# Side-chain changes in a nanobody against an Edaphobacter YCII-related protein

Target, a YCII-related domain-containing protein from Edaphobacter sp. 4G125: MFFFLKLIPPRSSFAADMNPQERDLMQQHVVHIRSYFESGSVLAFGPVLAPEGSFGMAILNVPDLSAAQNILETDPSVVAGLNRFEIYPMHLGGAQGARESS

Starting nanobody (VHH): EVKLVESGGGLVQPGGSLRLSCAASGSISSLYLMGWYRQTPGKQRDLVADITTAGITKYGDSVKGRFTISRDNTKNTVYLQMNSLKPEDTAVYYCYGLSDWLLNYWGQGTQVTVSS

Residues are numbered sequentially along each chain, not by an antibody scheme. The target site includes helical residues (Ala15, Ala16, Arg23, Met26, Gln27, Val30, Ile33), strand residues (Phe45 to Pro47) and loop residues (Met18, Leu49).

The starting binder meets it mainly through CDR3, from Tyr96 to Tyr105, with Trp101 lying against target Val30, Ile33 and Phe45. Tyr32 in CDR1 and the framework residues Tyr37 and Trp106 also touch the target. All structures and outcomes are computed rather than measured, and each ranking reflects how a predictive model judges that design's interface.

## Leu103→Ile

The Leu103→Ile design ranks lower than the starting nanobody. In CDR3, leucine lies along target Arg23, Met26, Gln27 and Val30. Isoleucine branches closer to the backbone and may fit this helical surface less well, but its placement is too uncertain to confirm this.

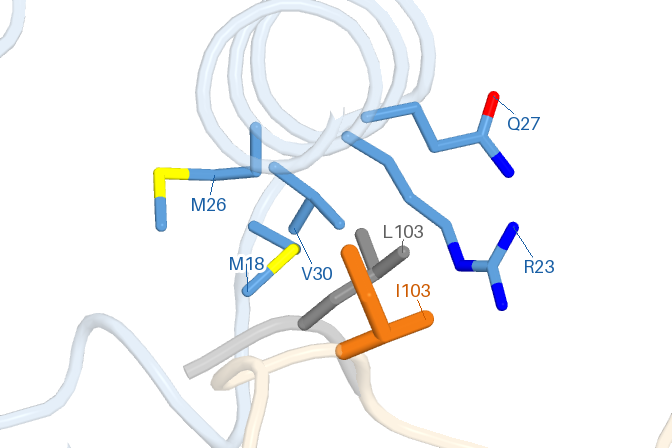
Binder Leu103→Ile, with the old side chain in gray, the new one in orange, and target Met18, Arg23, Met26, Gln27 and Val30 in blue. Here and below, any dashes link polar atoms that lie close in one sampled model; the text goes by what most predictions agree on, which may be fewer bonds.

## Tyr105→Ser

With Tyr105→Ser, the design ranks far lower than the start. The CDR3 tyrosine rests against target Arg23, offering a broad surface that serine lacks. Losing it may be the cause, although the model gives no reliable bound arrangement for the serine design.

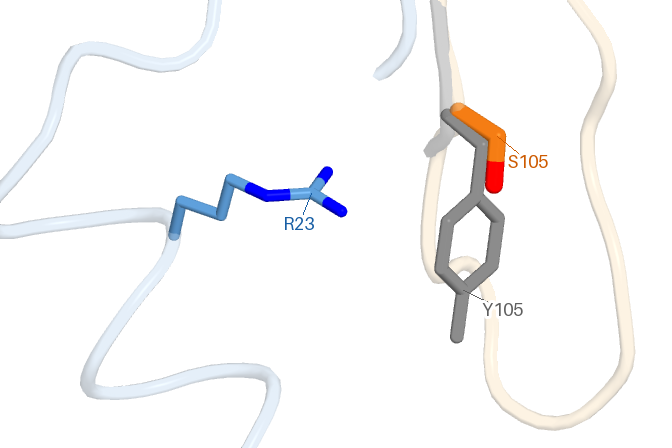
Binder Tyr105→Ser beside target Arg23.

## Tyr32→Phe

Tyr32→Phe ranks higher than the start and becomes the working design, the basis for further changes. Either ring at this CDR1 position contacts target Pro47 and Leu49. The contacts do not distinguish them, but these nonpolar partners plausibly prefer a ring without a hydroxyl.

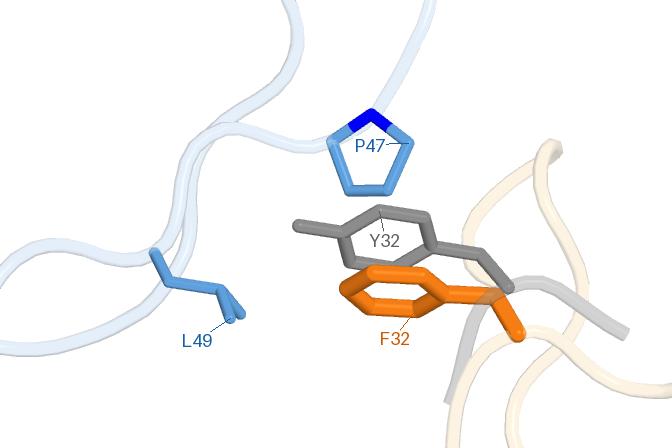
Binder Tyr32→Phe with target Pro47 and Leu49.

## Tyr96→Gly

The Tyr96→Gly change ranks lower than the working design. In CDR3, Tyr96 sits against target Ala15 and Ala16 and forms a hydrogen bond to the Ala15 backbone. Glycine keeps no stable contact, and a contact gained between binder Leu103 and target Val30 apparently does not compensate.

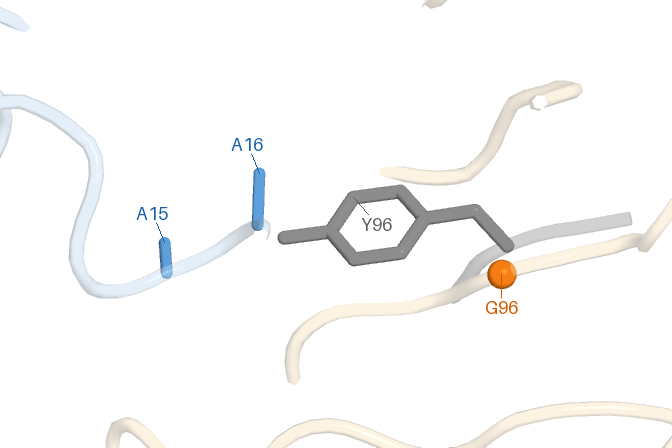
Binder Tyr96→Gly near target Ala15 and Ala16.

## Tyr96→Phe

Tyr96→Phe ranks higher and joins Phe32 in the working design. Phenylalanine gives up the hydrogen bond to target Ala15 but still covers Ala15 and Ala16. This suggests that the ring is the useful part of tyrosine against these small nonpolar residues.

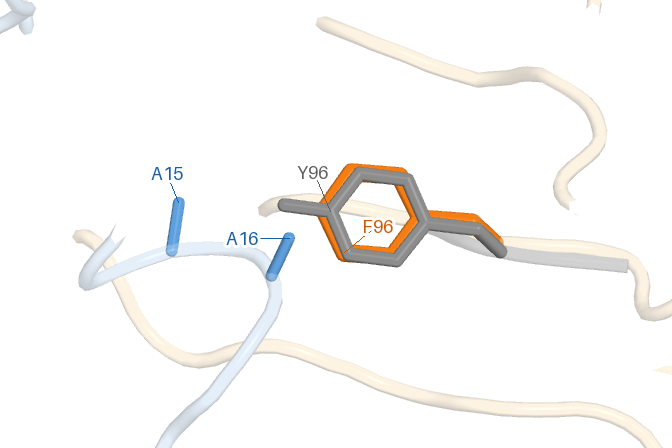
Binder Tyr96→Phe near target Ala15 and Ala16.

## Asp100→Ile

A lower ranking follows Asp100→Ile. Both residues at this CDR3 position only graze target Phe45, Gly46 and Pro47, so the contacts leave the result unexplained. Aspartate may be better suited to solvent exposure or to the shape of the loop.

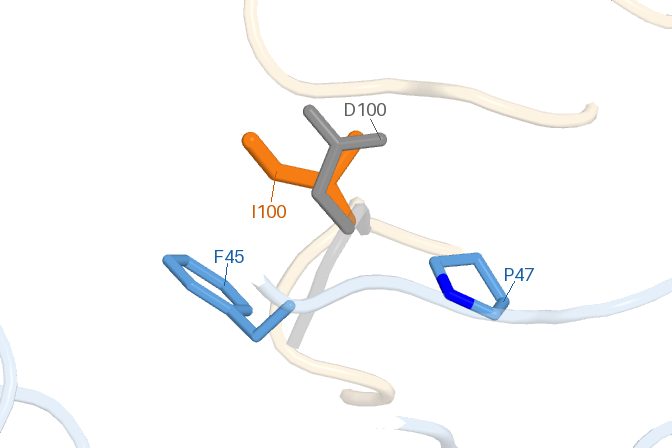
Binder Asp100→Ile with target Phe45 and Pro47.

## Phe96→Val

The design carrying Phe96→Val ranks far lower. Valine loses the ring's contacts with target Ala15 and Ala16 and makes no lasting replacement. Although hydrophobic, it is probably too short to reach them.

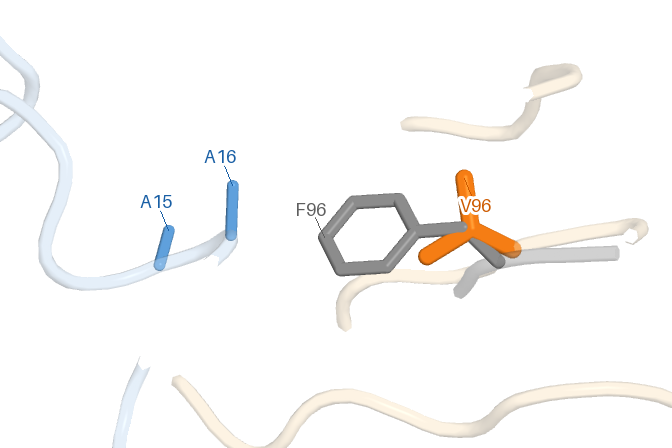
Binder Phe96→Val beside target Ala15 and Ala16.

## Phe32→Leu

Phe32→Leu places the design lower. Leucine keeps the contact with target Pro47 but loses Leu49. A flat ring seems to span this pair better than a smaller, branched side chain.

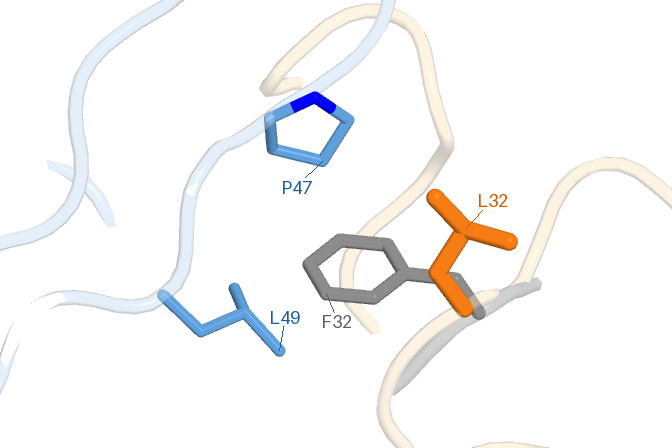
Binder Phe32→Leu beside target Pro47 and Leu49.

## Phe96→Ser

After Phe96→Ser, the ranking is far lower. Small, polar serine holds no consistent contact where phenylalanine meets target Ala15 and Ala16. As with valine, the likely cost is lost nonpolar packing.

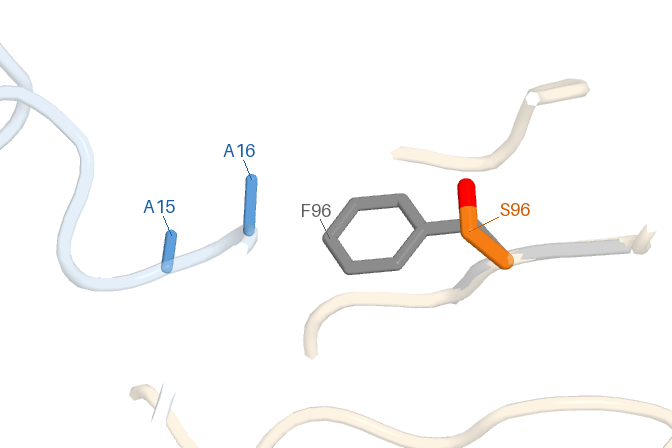
Binder Phe96→Ser with target Ala15 and Ala16.

## Leu103→Ala

Leu103→Ala ranks far below the working design. Here leucine presses against target Arg23, Met26 and Gln27, whereas alanine only brushes Gln27 and Val30. Binder Asn104 gains packing against target Arg23, but this appears to be a poor substitute for leucine's bulk along the helix.

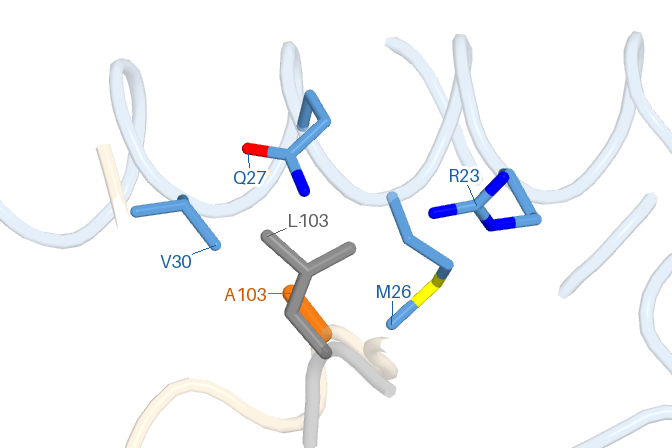
Binder Leu103→Ala with target Arg23, Met26, Gln27 and Val30.

## Asn104→Met

The Asn104→Met design ranks far lower. In CDR3, Asn104 forms hydrogen bonds to the target's Ala15 backbone and to Arg23, which it also engages through its own backbone, and it touches Met18. Methionine cannot reproduce the amide's hydrogen bonding. That is a plausible cause, though the new residue cannot be placed reliably.

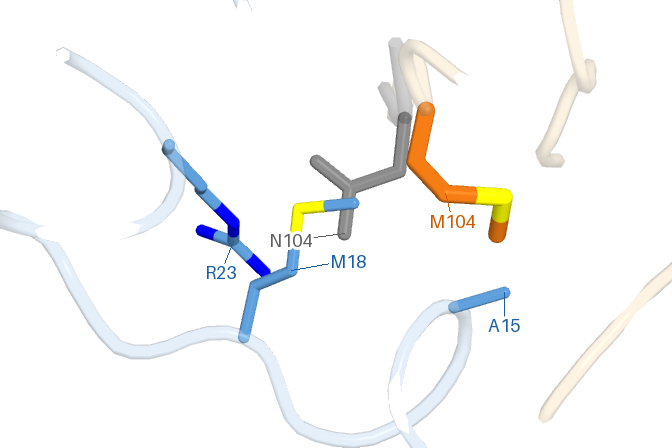
Binder Asn104→Met among target Ala15, Met18 and Arg23.

## Phe32→His

With Phe32→His, the design ranks lower. Histidine still meets target Pro47 and Leu49, and binder Thr52 gains a contact with Leu49. Since the partners are retained, the penalty may come from setting a more polar ring on a nonpolar patch.

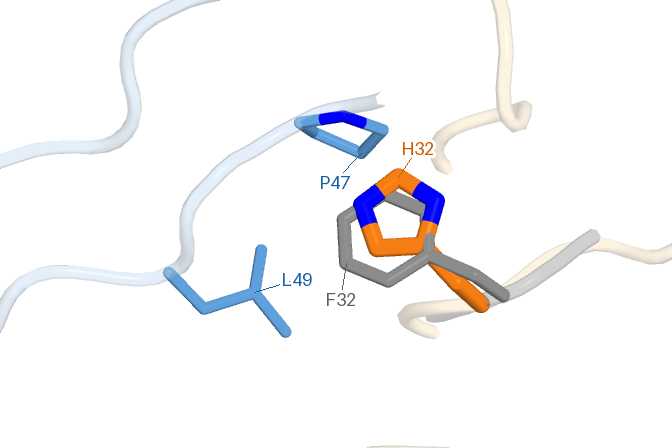
Binder Phe32→His near target Pro47 and Leu49.

## Leu102→Phe

Leu102→Phe ranks higher and is carried forward with Phe32 and Phe96. Leucine at this CDR3 position contacts only target Pro47, while phenylalanine also reaches Ala15, Met18, Met26 and Ser54. Neighboring binder Leu103 picks up target Val30 as well. The larger ring appears to fill space between the target's helices and strand, where flexible methionines make good partners for an aromatic group.

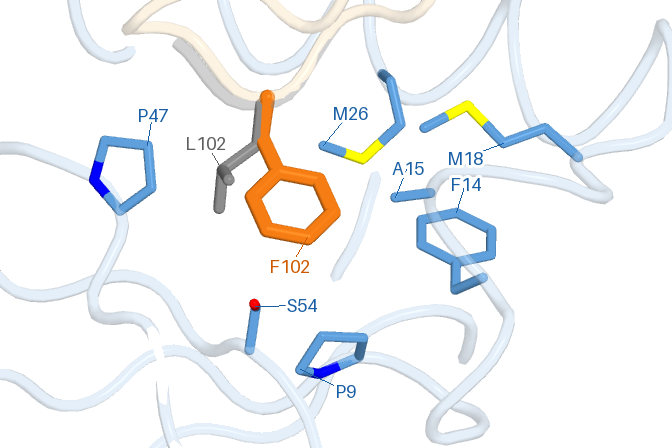
Binder Leu102→Phe among target Pro9, Phe14, Ala15, Met18, Met26, Pro47 and Ser54.

## Phe96→Ile

Against the updated working design, Phe96→Ile ranks lower. Isoleucine keeps target Ala16 but loses Ala15, and binder Phe102 loses its contact with target Met18. An aliphatic side chain thus seems to replace the ring only in part, with effects on nearby packing.

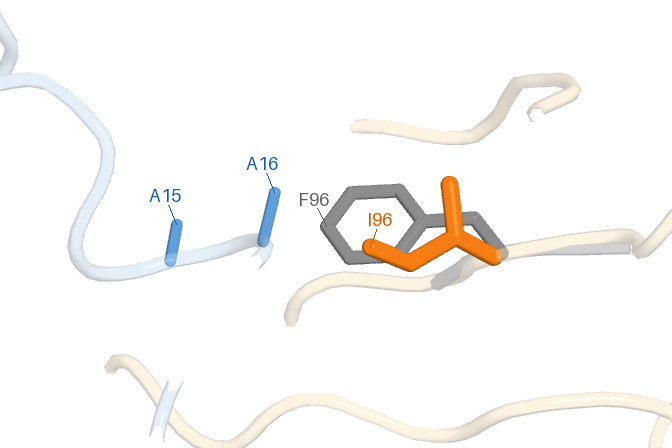
Binder Phe96→Ile beside target Ala15 and Ala16.

## Asn104→Glu

Asn104→Glu sends the design far lower in the ranking. Glutamate could in principle pair with target Arg23, but it is longer than asparagine and its side chain cannot donate a hydrogen bond to the target's Ala15 backbone. The modelled arrangement is uncertain, so a need for asparagine's size and bonding pattern remains an inference.

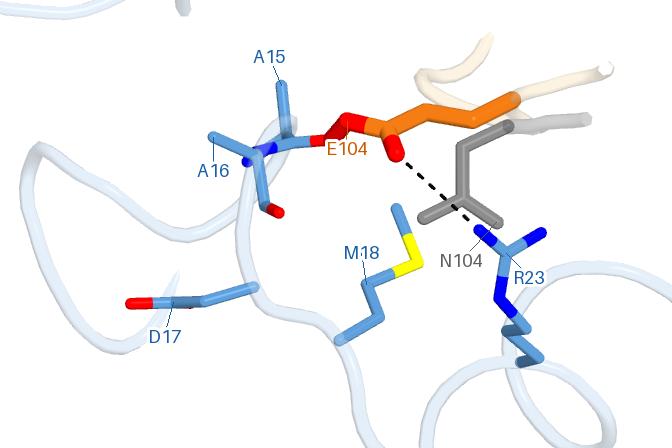
Binder Asn104→Glu with target Ala15, Ala16, Asp17, Met18 and Arg23.

## Phe32→Trp

The Phe32→Trp design ranks about level with the working design, which keeps Phe32. Tryptophan preserves the contacts with target Pro47 and Leu49, and binder Ile56 gains one with Leu49. The patch seems to accept a larger ring without rewarding it.

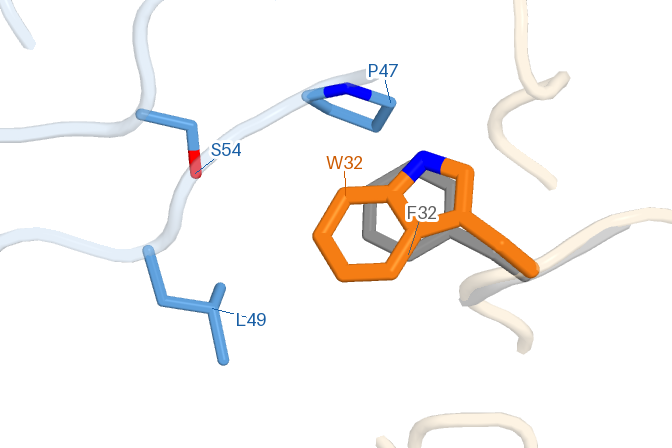
Binder Phe32→Trp with target Pro47, Leu49 and Ser54.

## Tyr105→Trp

Tyr105→Trp leaves the ranking essentially unchanged and is not adopted. In the working design, tyrosine only skims target Arg23, while tryptophan lies more fully against it. Closer contact brings no clear benefit, so a ring here may matter partly as support for the CDR3 loop.

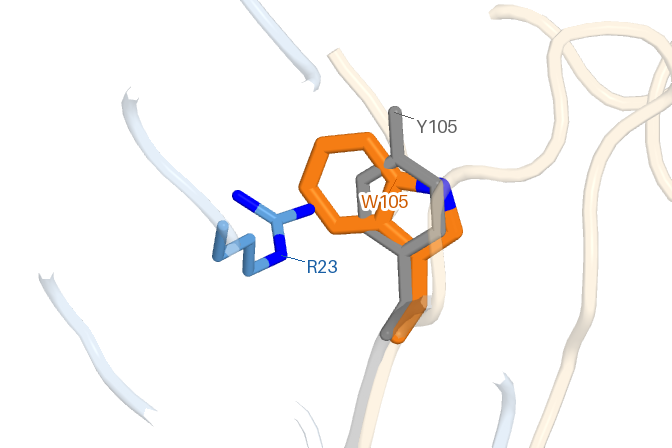
Binder Tyr105→Trp beside target Arg23.

## Tyr32→Phe + Tyr96→Phe + Leu102→Phe

The best design overall: EVKLVESGGGLVQPGGSLRLSCAASGSISSLFLMGWYRQTPGKQRDLVADITTAGITKYGDSVKGRFTISRDNTKNTVYLQMNSLKPEDTAVYYCFGLSDWFLNYWGQGTQVTVSS

With Tyr32→Phe + Tyr96→Phe + Leu102→Phe, it ranks far higher than the starting nanobody, and its interface is predicted with moderate confidence.

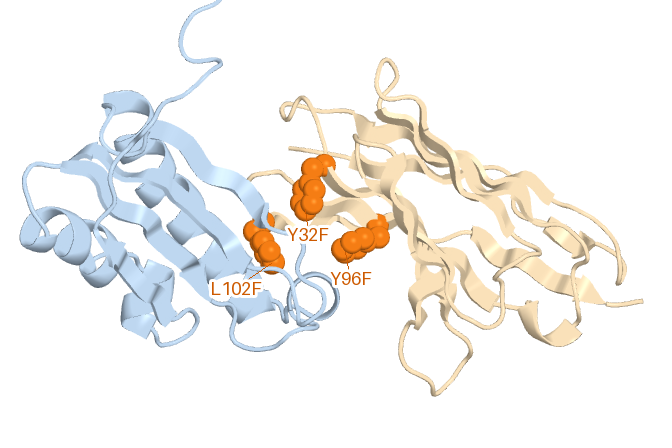
The final complex, with the target in pale blue, the binder in pale orange, and the side chains from Tyr32→Phe + Tyr96→Phe + Leu102→Phe as orange spheres.

The predictions favor nonpolar aromatic rings on this target's hydrophobic patches. Phenylalanine does best at binder position 96, over target Ala15 and Ala16, and outranks leucine at 102, where it spans from Pro47 to the target's methionines. At binder position 32, phenylalanine and tryptophan serve about equally against target Pro47 and Leu49.

They also favor keeping binder Leu103 along the target helix, Asn104 for hydrogen bonds to target Ala15 and Arg23, and tyrosine or tryptophan at 105. Other modelled contacts are untested by any change: binder Trp101 on target Val30, Ile33, Arg34 and Phe45, binder Leu98 on target Ala15, binder Tyr37 and Trp106 on target Ala16, and a salt bridge from binder Glu1 to target Arg23.

For predicted binding, the choices to avoid in the binder are small or β-branched residues at 96 and 103, leucine or histidine at 32, isoleucine at 100, methionine or glutamate at 104, and serine at 105.